Nanobody variants against a grass Bet v I family protein

The target is a Bet v I/Major latex protein domain-containing protein from the grasses (Poaceae), and the binder is a 118-residue nanobody. All structures and outcomes here come from computer prediction rather than measurement.

Target sequence: MKGSKSHELEADVSASELWAIYGTLRAAELLPELLPQVLAKTEVLSGDGGVGTILLLTFTQGGTGTEKFVKVDNENYVKEAVAIDGDMLKAGFLSYMIRLEIISKGPDSSVIRSTVEYEFDDGRAELEGLVSTEPLAAAAEVFSKPRSQPSSHVEWRRSYCSRDPDHVA

Starting nanobody: QLQLVESGGGLVQAGGSLRLSCTASGSIAISGWFRQGPGKEREFVASIIVIIGITHYADSVKGRFTISRDNAKNTLYLQMNSLKSEDTAVYYCAATRPGKFIRFFKHWGKGTRVTVSS

The predicted pose of the binder on its target:
Amino acid sequence: MKGSKSHELEADVSASELWAIYGTLRAAELLPELLPQVLAKTEVLSGDGGVGTILLLTFTQGGTGTEKFVKVDNENYVKEAVAIDGDMLKAGFLSYMIRLEIISKGPDSSVIRSTVEYEFDDGRAELEGLVSTEPLAAAAEVFSKPRSQPSSHVEWRRSYCSRDPDHVA
Amino acid sequence: QLQLVESGGGLVQAGGSLRLSCTASGSIAISGWFRQGPGKEREFVASIIVIIGITHYADSVKGRFTISRDNAKNTLYLQMNSLKSEDTAVYYCAATRPGKFIRFFKHWGKGTRVTVSS
């Protein structure tokens, strides 16, 4: 069984500004700070943000995921990452892939499209309950809000993000 | 509306053991335990992905705590062995229903207090 789930968010931000976050390692650096209730940390195991980059994601509420970037299209603003280790593969997914697309709608307007594509054996229909676009939707919300671009020299910027799970309920 | 009811908290001597229970009123995709010590942020302790039995533990409890589930009773357990004073906290049961974000718990119990004395 193959499946797909998508989420779209309209954003009052240019496509190039959003791609500066999604199309680089900037998204991986920012998410533990902006969504500490979801991600405890990200680690770059290999690569520089291009195709072949491997990230280890550690989730605040337990578990890990290892993903590999298999497409980074700077011209069309498309990034694809596949799970290569972690809970989804251990659960029995044959494949689990995330596609991020930034679609320009004008000089200050974009759509952020987040897609999960997945496959599991026909006898494993219970795995459908593990698939959600909510973490991708949360990422889109925080990246689409006006805020100062974090410095490329993160060590001087202070962030006092709360990690209390009660703030998300 | 999903309800989660914890039990099993209490006072225990350092080095001792305690088992917490959490009974859910409906279907669960993932559930887990969190704790909050005095003046501290709530922190992750352990989780289980219900349908496949995959478990995760915070480093501070690995080898000492065991999460398990009785599907027939719709009950989550946390077996806590070799308890230390730093394990003193209110322990919360948390859960996510199927089809929701499995790493973002929206349903929480009221908590059960565990005190570890030296």

Residues are numbered sequentially along each chain, not by an antibody scheme. The starting nanobody rests Ile49, Ile51, Ile52 and Ile54 on a helical target surface formed by Asp87, Lys90, Ala91, Glu126 and Leu130. Its Phe34, Phe44 and Phe105 gather around target Gln61, its His56 and Arg103 engage target Asp87, and its Phe101 lies against target Val38, Glu134 and Pro135.

Every mutation is in the nanobody. Each variant is made from, and compared with, the best design so far, called the parent sequence.

Problem. After Phe101Asn, is the nanobody predicted to bind more or less avidly?

Solution. Far less avidly, it seems. Phe101 packs against target Val38, Glu134 and Pro135 and makes a backbone hydrogen bond to Glu134. With the small, polar asparagine, the nanobody cannot be placed reliably, so there are no new contacts to interpret. The parent sequence stays.

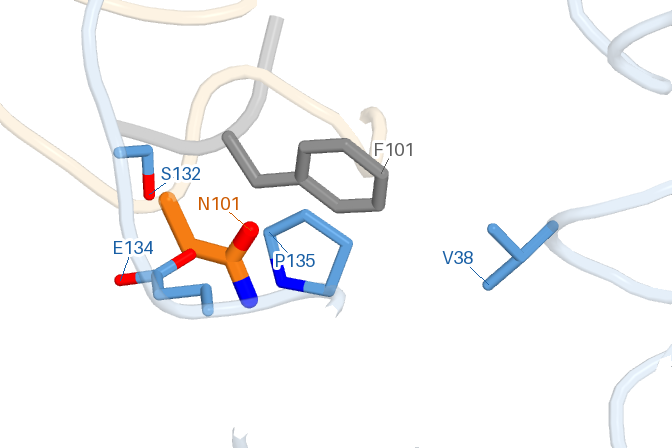
Phe101Asn laid onto the earlier pose, with the old side chain gray, the new one orange, and target Val38, Ser132, Glu134 and Pro135 blue. Only one of the repeated predictions is pictured each time, with dashes for its possible hydrogen bonds; the discussion ignores those that don't recur across predictions.

Problem. After Ile52Val/Arg103Trp, does predicted binding go down?

Solution. No, it goes up sharply, and both mutations are carried forward. Val52 keeps isoleucine's contact with target Ala91. Trp103 trades arginine's salt bridge to target Asp87 for a hydrogen bond, retains the contact with Phe59 and the bond to the Gly62 backbone, and adds packing on Gly62, Gly63, Asp87 and Met88. A broad ring plausibly suits the exposed backbone of these glycines, although neither mutation is tested alone.

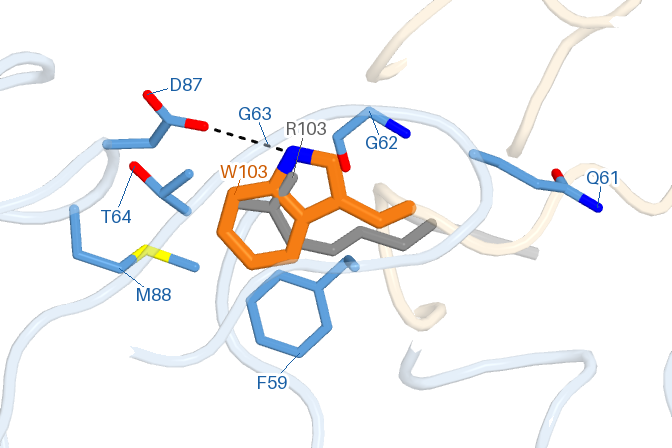
Arg103Trp beside target Phe59, Gly62, Gly63, Asp87 and Met88.

Problem. In this new background, is the Phe101Asn variant predicted to bind worse than the parent sequence?

Solution. No, it is better, and it becomes the parent sequence. Asn101 gives up the ring's packing on target Val38, Phe59 and Pro135, keeping only a backbone hydrogen bond to Ser132. The nanobody shifts, and its Ser47 and His56 gain hydrogen bonds to the backbone of target Gln61 and Gly62, respectively. The effect of this mutation evidently depends on the residues at 52, 103 or both.

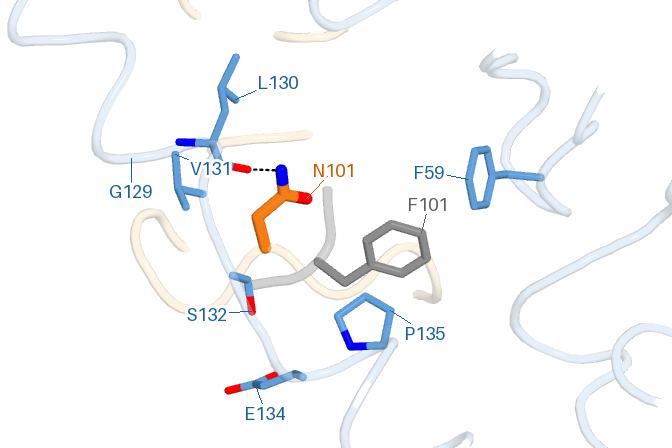
Phe101Asn near target Phe59, Ser132, Glu134 and Pro135.

Problem. Does Ile51Val/His56Tyr compromise predicted binding?

Solution. Yes, it does, and the pair is dropped. Val51 still touches target Glu126 and Leu130. Tyr56 preserves histidine's packing and its hydrogen bond to target Asp87, but loses the bond to the Gly62 backbone. That loss may matter, though this variant cannot separate the two mutations.

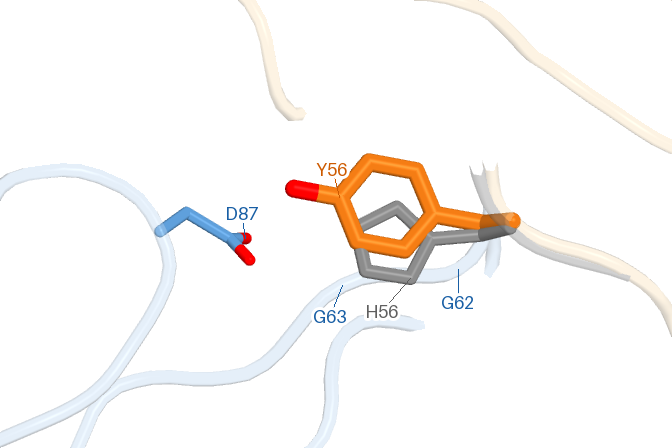
His56Tyr by target Gly62, Gly63 and Asp87, with the old binder laid onto the new pose.

Problem. What happens to binding with Ile54Tyr?

Solution. It is predicted to get much weaker, so Ile54 stays. Isoleucine covers target Lys90 and Ala91, whereas tyrosine reaches only Lys90. The pose moves, and nanobody Ile49 and His56 stop packing on target Asp87. An aromatic ring may fit this helical surface less well than a branched aliphatic chain.

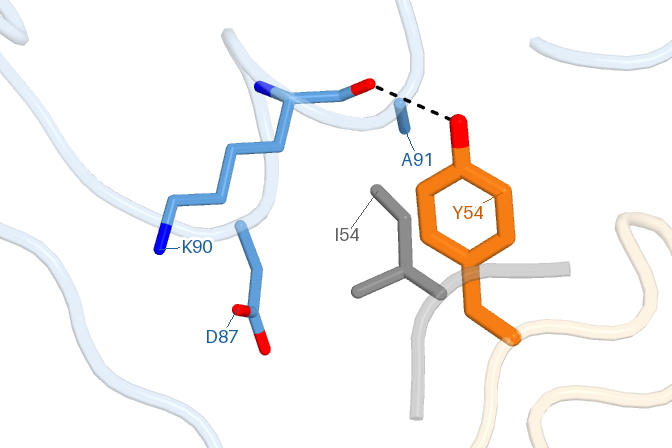
Ile54Tyr beside target Asp87, Lys90 and Ala91.

Problem. After Val52Leu, is the nanobody expected to bind more or less avidly?

Solution. Much less avidly, and valine is retained. Leucine keeps the contact with target Ala91 and extends to Leu130, which nanobody Ile49 no longer touches in the shifted pose. The longer side chain may crowd its neighbours.

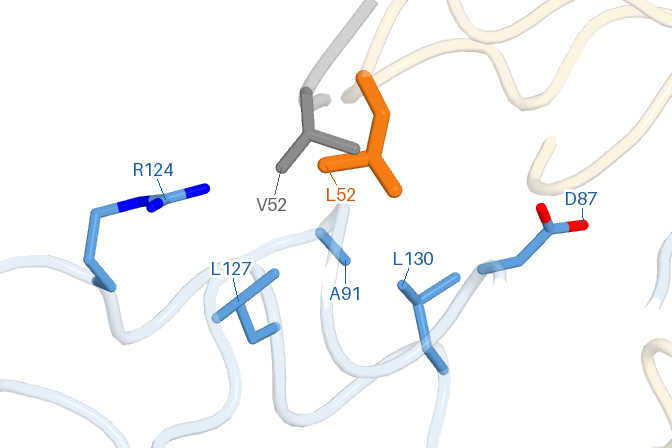
Val52Leu among target Asp87, Ala91, Leu127 and Leu130.

Problem. After the Ser47Ala mutation, does computed binding go down?

Solution. Yes, it goes down, so Ser47 remains. Alanine touches target Gln61 but has no hydroxyl to hydrogen bond with its backbone, which probably explains the decline. The backbone bond between nanobody Gly99 and target Gly129 also disappears.

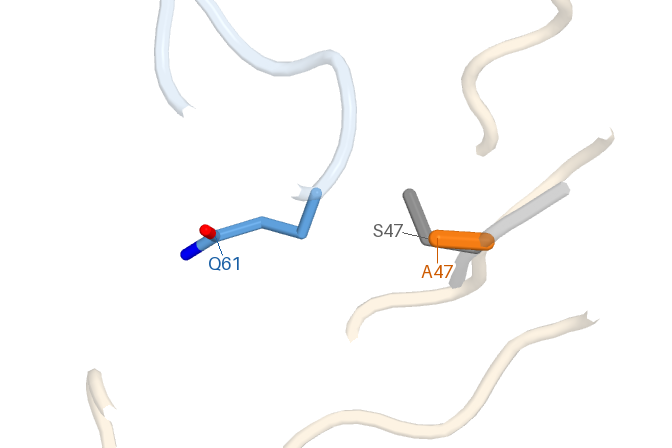
Ser47Ala next to target Gln61.

Problem. Is the Pro98Ala/Ile102Lys variant predicted to bind worse than the parent sequence?

Solution. Yes, far worse, and neither mutation is kept. Pro98 grazes target Gly129, while alanine makes no lasting contact. Lys102 settles against Gly129, where Ile102 has no consistent partner in the parent sequence. The nanobody shifts and its Gly99 loses the backbone bond to target Gly129. Either losing proline's rigidity or adding a long, charged chain could unsettle this loop.

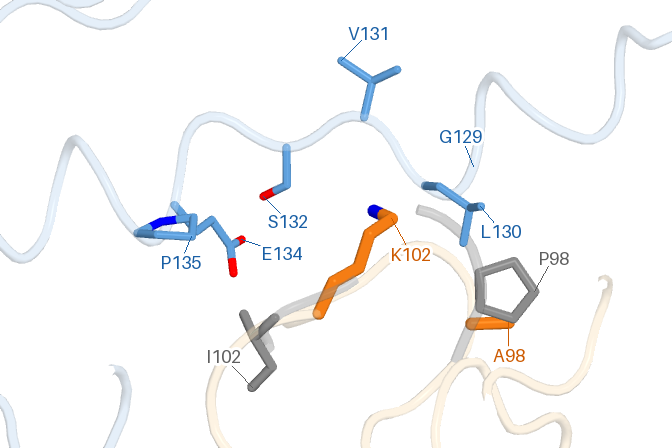
Pro98Ala/Ile102Lys near target Gly129, Leu130, Ser132 and Glu134.

Problem. Does His56Tyr alone compromise modelled binding?

Solution. Yes, it compromises it, and histidine stays. Tyrosine again keeps the hydrogen bond to target Asp87 but loses the one to the Gly62 backbone, and nanobody Ile49 comes away from target Asp87. Histidine's compact ring, with two nitrogens, seems better able to bridge both partners.

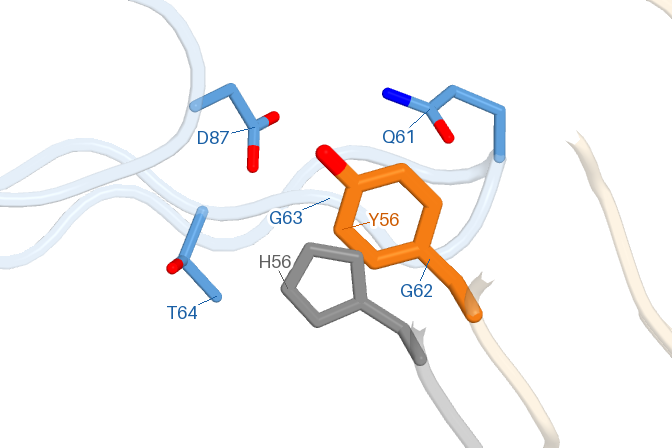
His56Tyr beside target Gln61, Gly62, Gly63, Thr64 and Asp87.

Problem. What happens to binding if we go with Ile51Tyr/Asn101Phe?

Solution. Predicted binding gets weaker, and the parent sequence stands. Tyr51 keeps the contact with target Glu126 but loses Leu130, while Phe101 regains Val38, Phe59 and Pro135. In the altered pose, nanobody Trp103 moves from target Met88 and Pro135 toward Gly63 and Asp87. The cost cannot be assigned to either mutation.

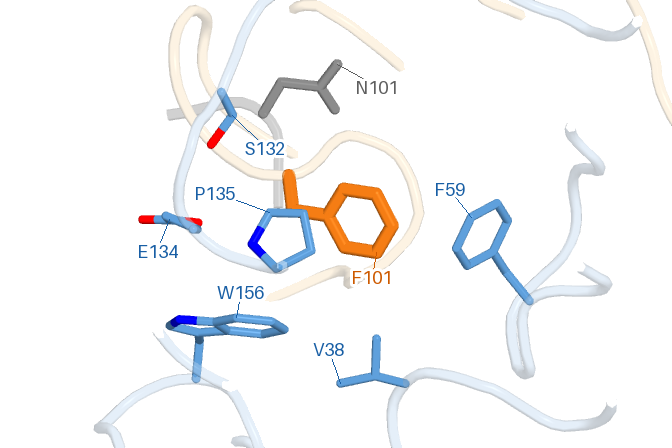
Asn101Phe near target Val38, Phe59, Glu134 and Pro135, with the old binder laid onto the new pose.

Problem. After Ser47Gly, is the nanobody predicted to bind more or less avidly?

Solution. Less avidly, it seems, so serine is kept. Glycine only brushes target Gln61, and nanobody Gly99 again loses its bond to target Gly129. Alanine and glycine both forfeit the hydrogen bond to the Gln61 backbone, which points to serine's hydroxyl as the useful feature.

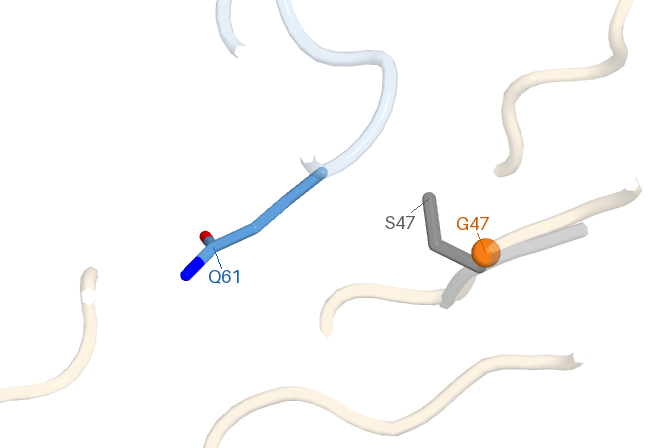
Ser47Gly next to target Gln61.

Problem. After Ile54Phe/Asn101Met, does predicted binding go down?

Solution. Yes, it falls steeply, and the pair is set aside. Phe54 touches target Lys90 and Ala91 as isoleucine does. Met101 adds packing on target Val38, Glu134 and Pro135, and its backbone bond goes to Glu134 instead of Ser132. Nanobody Trp103 again leaves target Met88. Both variants with a ring at 54 fare badly, but methionine may share the blame here.

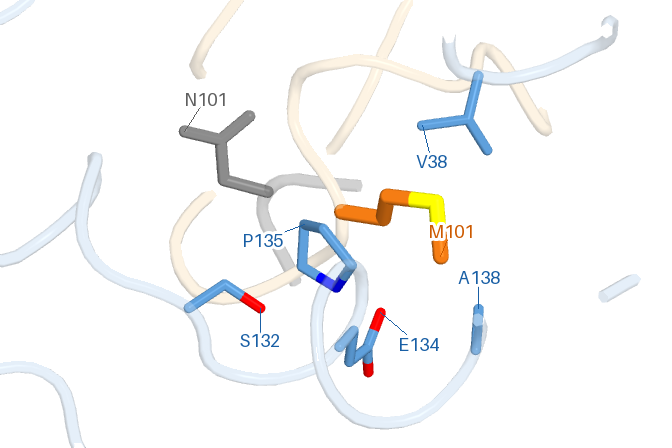
Asn101Met near target Val38, Ser132, Glu134 and Pro135, with the old binder laid onto the new pose.

Problem. Is the Ile28Thr variant expected to bind worse than the parent sequence?

Solution. No, it is roughly equivalent, and it is not carried forward. Neither side chain touches the target consistently, which probably explains the tolerance. Elsewhere, nanobody Ile51 gains target Leu127 and nanobody Trp103 loses target Met88, so losing that contact need not be costly.

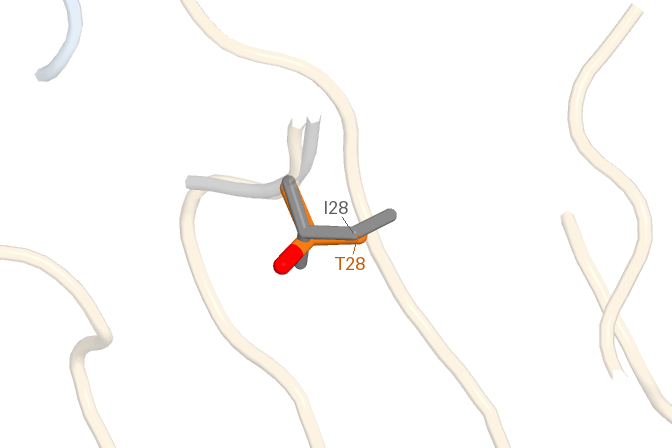
Ile28Thr, with no target residue close enough to be drawn.

Problem. Does Ile51Met/Lys100Asn compromise computed binding?

Solution. Yes, it does, so the parent sequence is unchanged. Met51 keeps the contacts with target Glu126 and Leu130 and adds Gly129. Asn100, like lysine, only skims target Ser132 and Glu134. These contacts do not explain the decline.

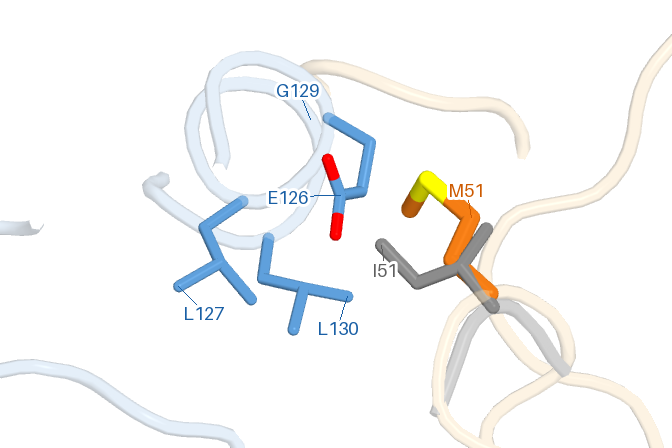
Ile51Met beside target Glu126, Leu127, Gly129 and Leu130.

Problem. What happens to binding with Phe104Tyr?

Solution. Very little; predicted binding is about the same, and Phe104 stays. The ring remains on target Val38 and exchanges Gln37 for Pro135. The added hydroxyl finds no hydrogen bond on the target, and either aromatic residue appears to serve.

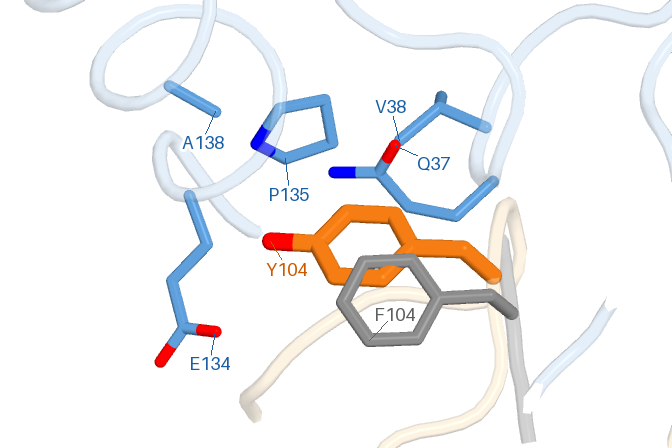
Phe104Tyr near target Gln37, Val38, Glu134, Pro135 and Ala138.

Problem. After Ile102Val, is the nanobody predicted to bind more or less avidly?

Solution. More avidly, it seems, and this variant becomes the parent sequence. Where isoleucine lacks a stable contact, valine rests on target Leu130. Nanobody Trp103 leaves target Phe59 and gains a hydrogen bond to the Leu130 backbone, while nanobody Phe104 adds contacts with target Glu134 and Pro135. Trimming one carbon may let the loop seat more closely.

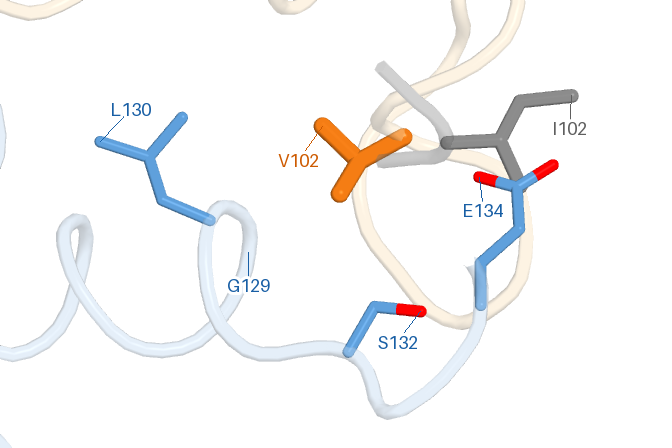
Ile102Val near target Gly129, Leu130, Ser132 and Glu134, with the old binder laid onto the new pose.

Problem. With Val102 in place, does predicted binding go down after Val52Leu?

Solution. Yes, it drops a long way, and Val52 stays. Leucine keeps target Ala91 and this time reaches Leu127, while nanobody Ile49 loses target Asp87. In both backgrounds leucine gains a contact as Ile49 loses one, suggesting that room here is limited.

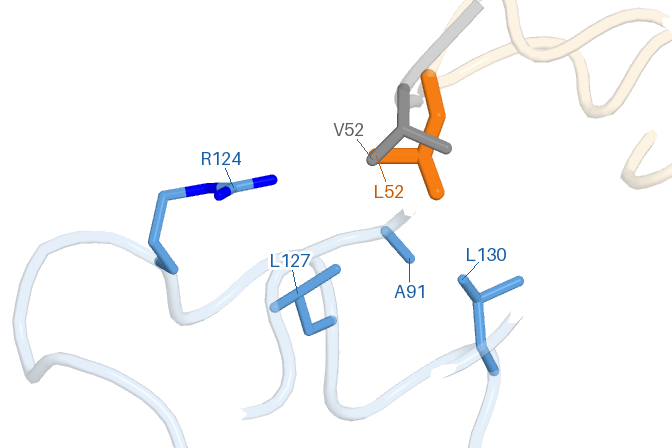
Val52Leu among target Ala91, Arg124, Leu127 and Leu130.

Problem. Is the Phe105Ser variant predicted to bind worse than the parent sequence?

Solution. Yes, much worse, so phenylalanine is retained. Serine replaces the ring's packing against target Gln61 with a hydrogen bond. The pose changes, and nanobody Trp103 loses its bond to the target Leu130 backbone. A small polar contact apparently cannot replace a broad surface against the glutamine.

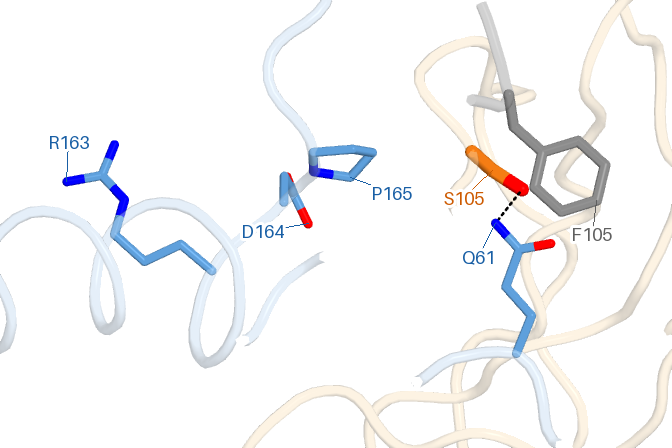
Phe105Ser near target Gln61, Arg163, Asp164 and Pro165.

The best design overall is Ile52Val/Phe101Asn/Ile102Val/Arg103Trp. It is predicted to bind far better than the starting nanobody, and its interface is modelled with confidence.

Final nanobody: QLQLVESGGGLVQAGGSLRLSCTASGSIAISGWFRQGPGKEREFVASIIVIVGITHYADSVKGRFTISRDNAKNTLYLQMNSLKSEDTAVYYCAATRPGKNVWFFKHWGKGTRVTVSS

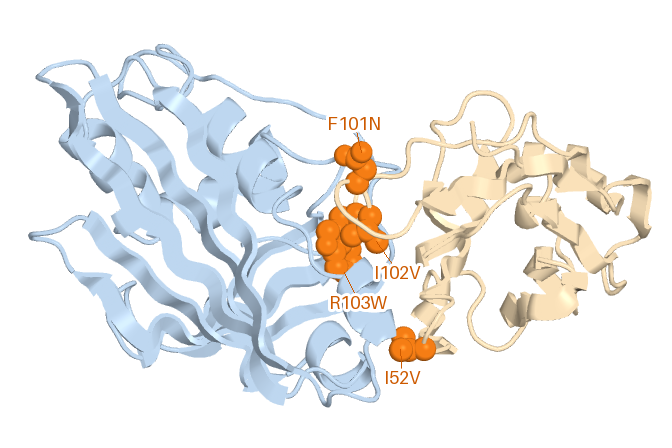
The final complex, with the target pale blue, the nanobody pale orange, and side chains that differ from the start as orange spheres.

The predictions favor a binder that holds three parts of this target. Around target Gln61 and Gly62, they favor aromatic packing from nanobody Phe105, accompanied by the untested Phe44, along with a hydroxyl at 47 and a histidine at 56 that bridges target Gly62 and Asp87.

On the helical surface around target Ala91 and Leu130, they favor compact, branched aliphatic residues: nanobody Ile51, Val52 and Ile54, alongside Ile49. Position 49 is never varied, and 51 changes only in pairs, so those preferences are less certain.

Along the target stretch from Gly129 to Ala138, they favor a closely seated nanobody loop with backbone hydrogen bonds from Gly99 and Lys100, a small hydrophobic Val102, a Trp103 against target Met88 and Pro135, and an aromatic ring at 104. Asparagine is preferred at 101, but only once Val52 and Trp103 are present.

The predictions argue against leucine at 52, aromatic rings at 54, tyrosine at 56, the Pro98Ala/Ile102Lys pair, and removal of the hydroxyl at 47 or the ring at 105. A larger side chain that gains a contact often costs a neighbour one, so each mutation is best judged across the whole interface.